# Mutations in a minibinder against a Pseudomonas tail fiber assembly protein

Target sequence: MTMFYSPSAGGFYDDSFKPDDAIELDDEEYAGLVAGQRGNGFIVKDGVVVVAEPQEAPARTPGQICAENALKRDELLDVARLRIAPLKDSVELGLSTDEDVAALTAWRQYRVAVNRVDLSLDPPVWPPRPE

Starting binder sequence: SKMVNIFVGGIQVSLVEDEDGNFDLDLIDYGDEDENFYEVEPNLDPGERIPESKVLKIIELQPEIFKKYQSASRYERYRLSREFLRKVLEIVNQ

Predicted complex (target, then binder):
Amino acid sequence: MTMFYSPSAGGFYDDSFKPDDAIELDDEEYAGLVAGQRGNGFIVKDGVVVVAEPQEAPARTPGQICAENALKRDELLDVARLRIAPLKDSVELGLSTDEDVAALTAWRQYRVAVNRVDLSLDPPVWPPRPE
Amino acid sequence: SKMVNIFVGGIQVSLVEDEDGNFDLDLIDYGDEDENFYEVEPNLDPGERIPESKVLKIIELQPEIFKKYQSASRYERYRLSREFLRKVLEIVNQ
């Protein structure tokens, strides 16, 4: 299967889905690009698709760093809230297992830690997620 | 078979057609390398596939968000990647 990269759409497509600006890739190119992705996307340099380096992104101010970290913190707090709610209900109703109690404790510890992360750091130190 | 592998920042949407013409979906939140990697679980049963009609909606979603992403600051790129993920989940969970 031949894969193509679209600079306008920022993704890889087979022949049937490819946009008009798609650049054909061989198998080694495609596999290397997907494996090398680190959250900065891809760019085209001299007709060749490469993984974008972090320096291609505009520099961030201290205020922007904190705002970005606050968005992530709020996402993690929301995940914790959703995980805690049914566990808390099971304990309050006397329906909990030992596993429920352990999970509730772990998610509450996680939520406290997330709320205390220093958002001014780049990157911040995020606590490990319970499972 | 058909395939799409779309990236908006650290969000990867991989869609691979199976024998029945439906698509296997993998949603990955790379974040920072090993320390921020999270698999995103859609509201689907294990092994549940999605129809091509939803794949087309995801493909149609991509250009608008990616255009904004390309000219955005790192803060806005992060916000746009989260917006993209949320919209993909909305389509998948319809």

None of these binders has been made or tested; all structures and binding effects are computed predictions.

## The first strand and its surroundings

Design 1 introduces G9H, F23V, N36I and R74H into the starting binder, the first parent. Binder Gly9 hydrogen-bonds to target Gln37, Phe23 meets target Phe17, and Arg74 lies beside the like-charged target Arg60. With these mutations, the binder is predicted to bind far less avidly, so the parent stays. No reliable pose emerges to explain why.

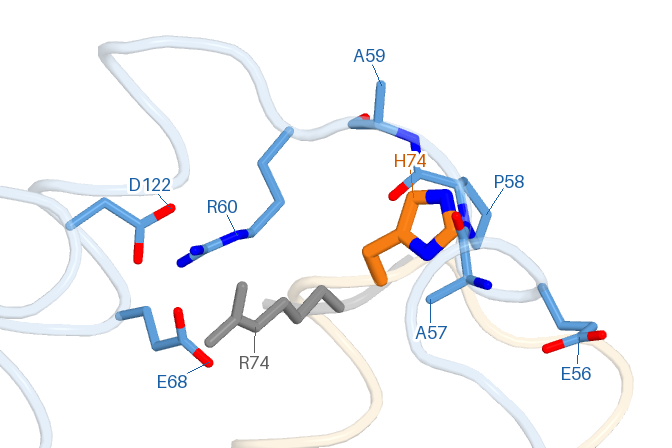
R74H overlaid on the parent's pose near target Arg60 and Glu68, with the old side chain gray, the new one orange and target residues blue. Here and below, any dashes link polar atoms that lie close in one sampled model; some don't hold up in repeat predictions, and the text doesn't count them.

Design 2 carries V4A, N5V, D32S and L44I. In the binder's first strand, Val4 touches target Tyr13 and Phe17, while Asn5 pairs with the backbone of target Phe12 and hydrogen-bonds to Tyr30. Once mutated, the binder is expected to grip far more tightly, and it becomes the parent. Ala4 keeps target Tyr13, Val5 keeps target Phe12, and both mutated loop residues stay off the interface. Compact nonpolar side chains may suit this aromatic surface, although no mutation is isolated.

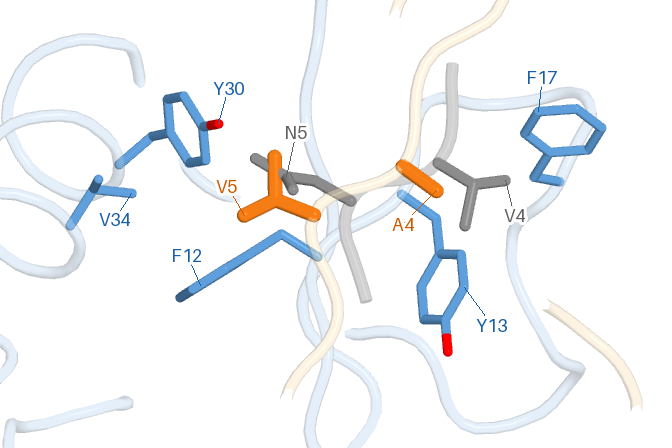
N5V and V4A beside target Phe12, Tyr13, Phe17 and Tyr30.

Design 3 combines V5H, F7Y and R82W. Binder Val5 and Phe7 share target Phe12, and Arg82 forms a salt bridge with target Glu75. The predicted consequence for complex formation is a large loss. His5 restores the hydrogen bond to target Tyr30 and Tyr7 preserves the ring contacts, but neutral Trp82 cannot form the salt bridge, one plausible cost.

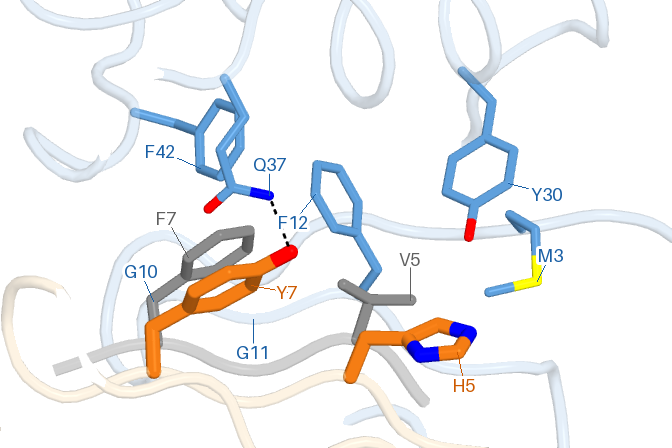
F7Y and V5H among target Phe12, Tyr30, Gln37 and Phe42.

Design 4 makes S1P, V5Q and F23R, where the parent grazes target Met1 and rests against Phe12 and Phe17, respectively. The substitutions sharply reduce predicted affinity. The binder's placement is uncertain, but polar side chains may suit those target rings poorly.

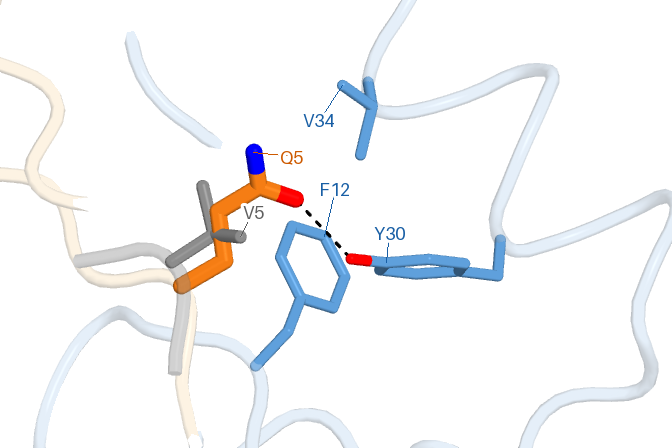
V5Q near target Phe12, Tyr30 and Val34.

## The helices and neighboring positions

Design 5 carries N43M, L56Q, I59T and R79K. Binder Asn43 skims target Arg83, Ile59 and more faintly Leu56 touch target Phe17, and Arg79 meets target Leu71. This variant is modelled to bind worse. In a shifted pose, Met43 reaches target Val79 and Arg83, while the mutated helix residues lose most of their contact, which may outweigh that addition.

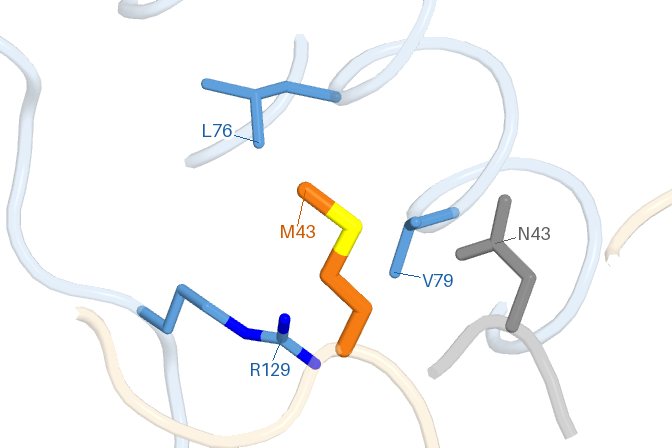
N43M near target Leu76, Val79 and Arg129, with the parent overlaid on the new pose.

Design 6 introduces M3R, F7K, N43S and Y78N. Binder Met3 contacts target Met1 and Met3, Phe7 meets target Phe12 and Phe42, and Tyr78 touches target Leu71. Predicted binding deteriorates greatly. No dependable pose results, though placing charges against hydrophobic patches is a likely penalty.

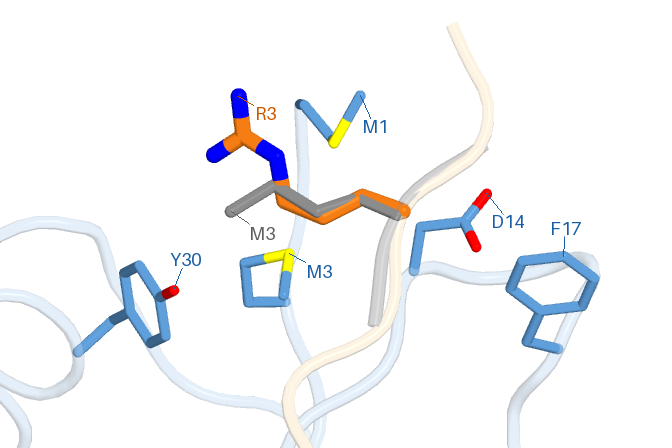
M3R overlaid on the parent's pose near target Met1, Met3 and Asp14.

Design 7 combines I59W, Q70V and Y75M. Binder Ile59 meets target Phe17, Gln70 brushes target Pro7 and Ser8, and Tyr75 covers target Ala67, Glu68 and Leu71. With these changes, much less avid binding is expected. Trp59 adds target Tyr13, but Met75 makes only glancing contact and binder Val55 leaves target Phe17, suggesting that both helices fit less well.

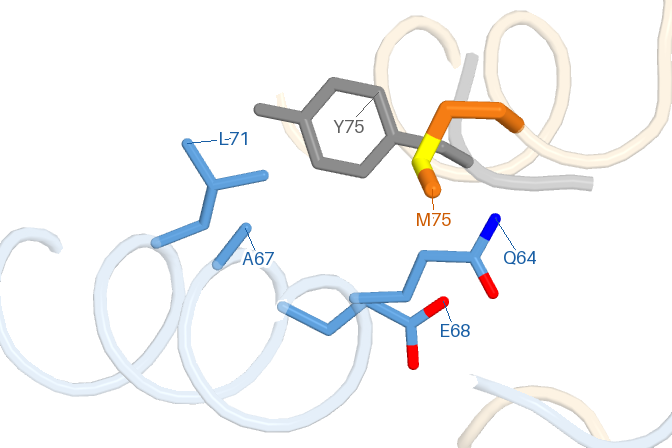
Y75M facing target Gln64, Ala67, Glu68 and Leu71.

Design 8 makes Q62S, P63Y and Y78T. Binder Gln62 hydrogen-bonds to the backbone of target Ala9, which binder Pro63 also touches, and Tyr78 meets target Leu71. The mutated binder is predicted to grip more tightly and becomes the parent. The pose shifts: Tyr63 spans target Ala9 and Pro19, Thr78 meets target Glu68, and Phe7 gains target Val34 and a backbone hydrogen bond to Gly10. The added ring and fuller strand pairing may both contribute.

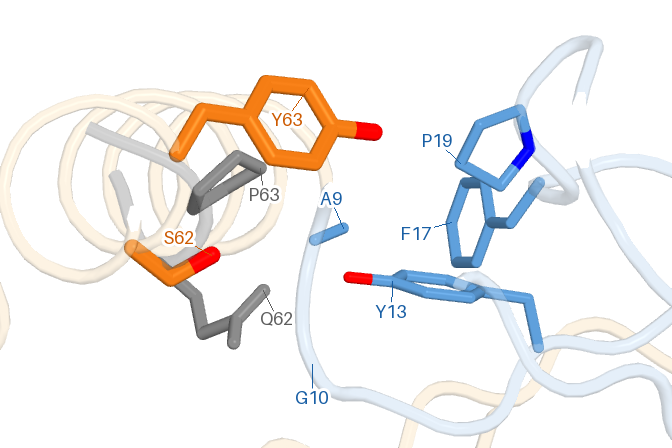
P63Y and Q62S near target Ala9, Tyr13 and Pro19.

## The paired strands and the binder's loops

Design 9 carries K2H, I6T, Y38T and V40F. Binder Lys2 lies against target Phe17, Ile6 grazes the target strand, and the two loop residues lack steady contacts. The computed effect is a large loss of binding. His2 adds a hydrogen bond to target Ser16, but binder Phe7 loses target Gly10 and Val34, suggesting weakened strand pairing.

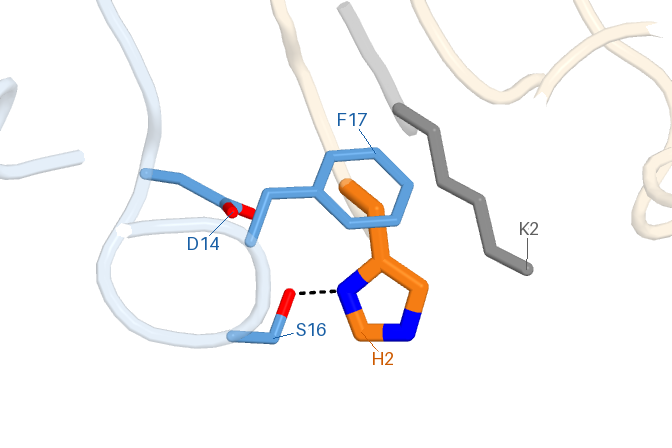
K2H beside target Asp14, Ser16 and Phe17.

Design 10 introduces A4M, E52D and R74H. Binder Ala4 touches target Tyr13, Glu52 skims target Phe17, and Arg74 hydrogen-bonds to the backbone of target Gln55. These substitutions greatly reduce predicted affinity. Met4 reaches target Phe17 as the pose shifts, perhaps displacing binder Val55 and Ile59, which both lose that ring. His74 also lacks the hydrogen bond.

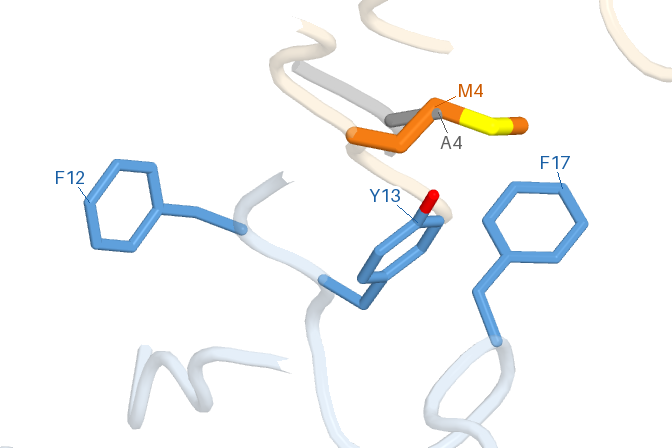
A4M near target Tyr13 and Phe17, with the parent overlaid on the new pose.

Design 11 combines S1Q, F7Y, E35Q and N93D. Binder Phe7 sits among target Phe12, Val34, Gln37 and Phe42, while Ser1 and Asn93 make marginal contacts. The prediction is that this variant binds worse. Gln1 and Asp93 settle against target Met1 and Leu82, but Tyr7 lacks contact with target Val34, possibly because its hydroxyl fits this largely nonpolar site poorly.

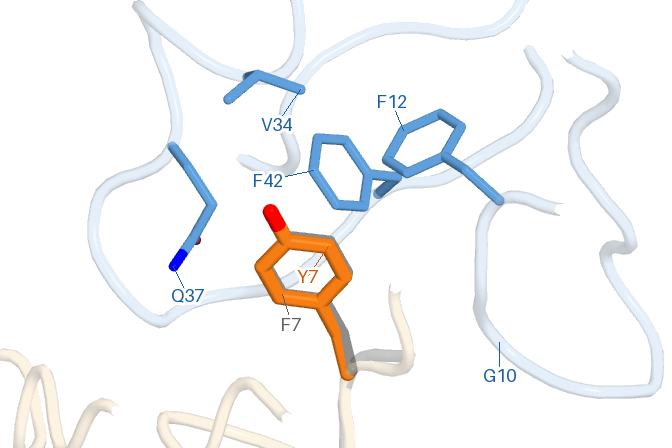
F7Y among target Phe12, Val34, Gln37 and Phe42.

Design 12 makes A4L, F7T and E35Q, changing the binder residues that meet target Tyr13 and the site around Phe12. Binding is expected to deteriorate steeply. Thr7 keeps its backbone bond, but of the side-chain partners only target Phe42 remains. Leu4 reaches target Phe17 as binder Val55 loses it. One site may be underfilled and the other crowded.

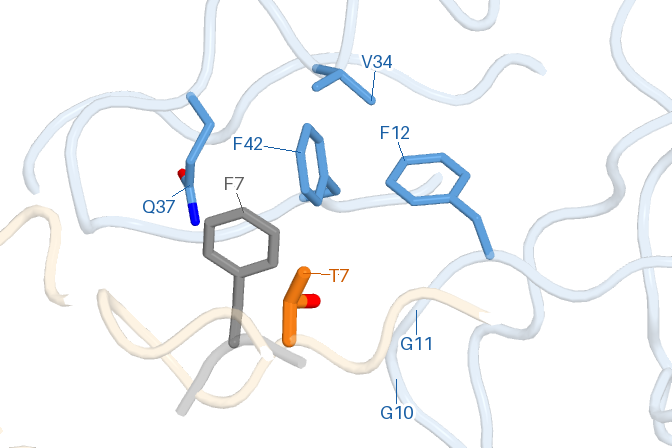
F7T among target Gly10, Phe12, Val34 and Phe42.

## Strand and helix contacts together

Design 13 carries K2Y, Y75W, R82L and L85I. Binder Lys2 meets target Phe17, Tyr75 meets target Gln64, and Arg82 and Leu85 share target Glu75. With these mutations, the binder is predicted to bind far less avidly. Its pose is unresolved, though leucine's inability to form a salt bridge may matter.

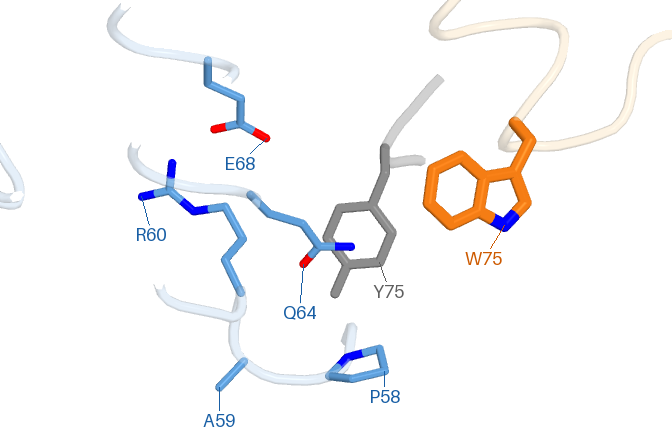
Y75W overlaid on the parent's pose near target Arg60, Gln64 and Glu68.

Design 14 introduces M3K, V5Y and F66E. Binder Met3 and Val5 pair with the target strand, and Phe66 covers target Ser8, Ala9 and Gly10. Once these are replaced, the modelled grip is far looser. Backbone pairing survives and Tyr5 adds contacts, but Glu66 loses target Ala9. Partly burying two new charges may be costly.

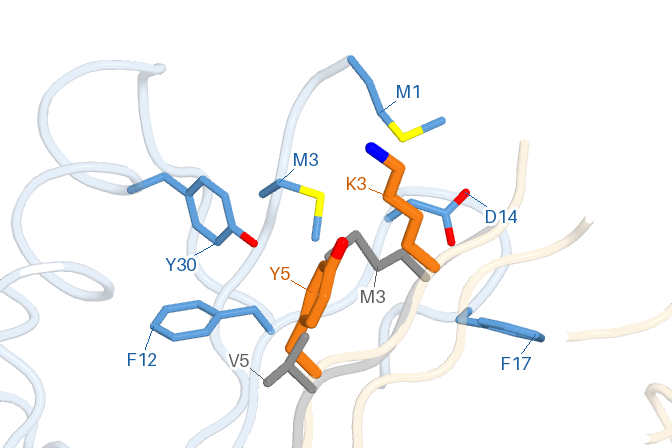
M3K and V5Y near target Met3, Phe12 and Asp14, with the parent overlaid on the new pose.

Design 15 combines E52R, Y75L and L85M, where the parent grazes target Phe17 and contacts Gln64 and Glu75, respectively. The predicted consequence is a loss of binding. Leu75 meets target Ala67 instead, Met85 only skims target Glu75, and binder Thr78 leaves target Glu68, suggesting a less snug second helix.

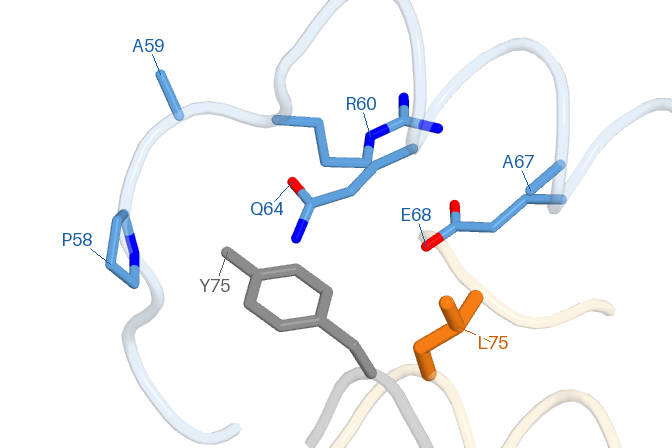
Y75L near target Gln64, Ala67 and Glu68.

Design 16 makes K2Q, D34N and Y38H. Of these binder residues, only Lys2 has a steady partner, target Phe17. The substitutions strongly reduce computed affinity. Gln2 retains that contact and binder Val55 loses it, a small change that hardly explains the result.

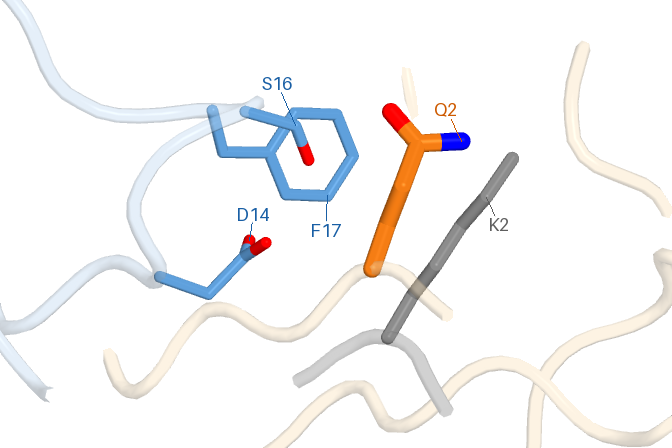
K2Q beside target Asp14, Ser16 and Phe17.

Design 17 carries K2M, M3V, A4Y and N43Q. The three strand residues adjoin target Phe17, Asp14 and Tyr13, respectively, and binder Asn43 brushes target Arg83. This variant is predicted to bind far worse. It cannot be placed with confidence, but crowding by binder Tyr4 is one possible cause.

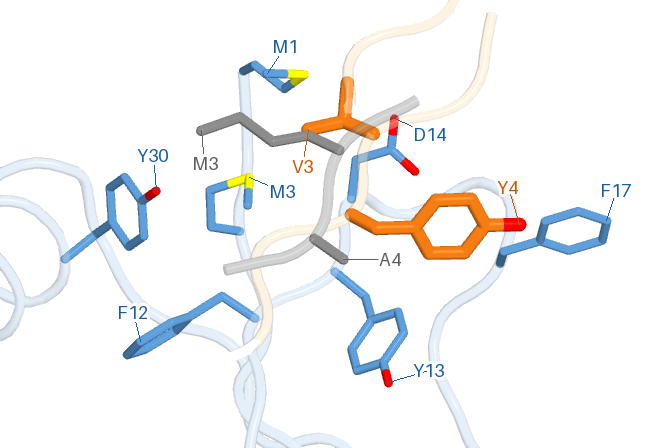
M3V and A4Y near target Met3, Tyr13, Asp14 and Phe17.

Design 18 introduces F23W, Y63I and R82N. Binder Phe23 meets target Phe17, Tyr63 spans target Ala9 and Pro19, and Arg82 pairs with target Glu75. Predicted binding deteriorates. Trp23 keeps its partner, Ile63 loses target Pro19, and binder Arg86 takes over the salt bridge, perhaps compensating in part.

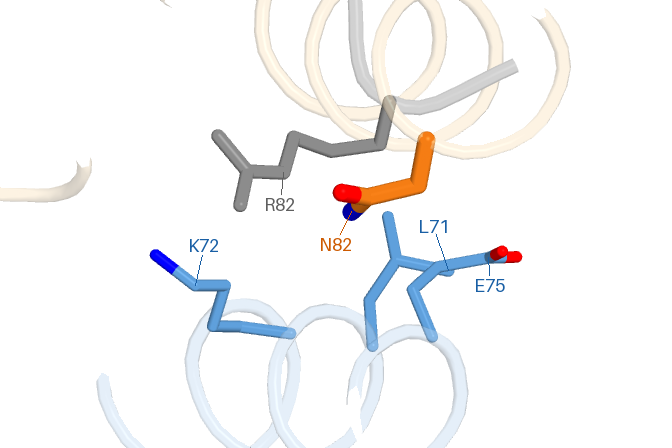
R82N facing target Leu71, Lys72 and Glu75.

Design 19 combines S1N, A4M, E33D and R82Q. Binder Ala4 touches target Tyr13, and Arg82 lies along target Leu71, Lys72 and Glu75. With these mutations, far less avid binding is expected. Gln82 has no lasting contact, and Met4 again gains target Phe17 as binder Val55 loses it. Either change could contribute.

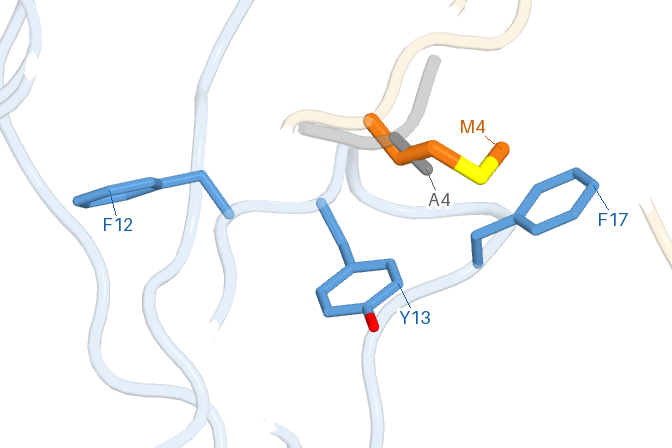
A4M beside target Phe12, Tyr13 and Phe17, with the parent overlaid on the new pose.

## The whole interface

Design 8 is the best overall, with predicted binding far above that of the start. It carries V4A, N5V, D32S, L44I, Q62S, P63Y and Y78T.

Final binder sequence: SKMAVIFVGGIQVSLVEDEDGNFDLDLIDYGSEDENFYEVEPNIDPGERIPESKVLKIIELSYEIFKKYQSASRYERTRLSREFLRKVLEIVNQ

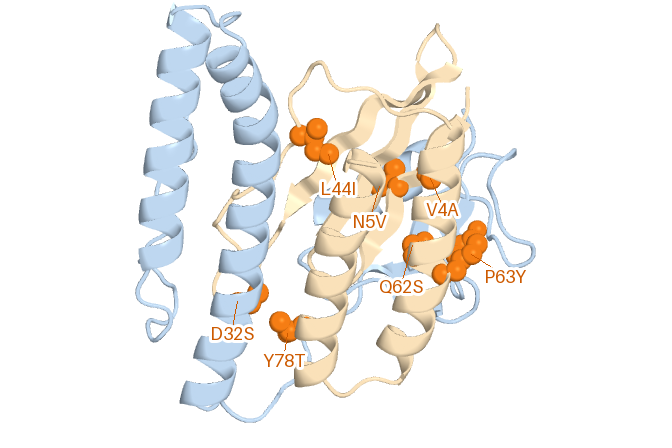
The final complex, with the target pale blue, the binder pale orange and side chains that differ from the start as orange spheres.

Because mutations always come in groups, preferences at single positions are inferences. The predictions favor a binder strand whose residues 3, 5 and 7 pair with the backbone of target Asp14, Phe12 and Gly10. Its preferred side chains are lysine at 2, nonpolar methionine at 3, small alanine at 4, compact valine at 5 and phenylalanine at 7.

Around that strand, they favor hydrophobic binder Phe23, Val55 and Ile59 against target Phe17, and aromatic rings at binder positions 63 and 66 over target Ala9. On the second helix, they favor Arg74 reaching the target backbone, tyrosine at 75, and a long, positive Arg82 opposite target Glu75.

The predictions disfavor bulk at binder position 4, charge at 3, 7 or 66, larger polar side chains at 5, and replacement of Phe7 or Arg82. Added contacts often accompany weaker predicted binding when these central ones are disturbed.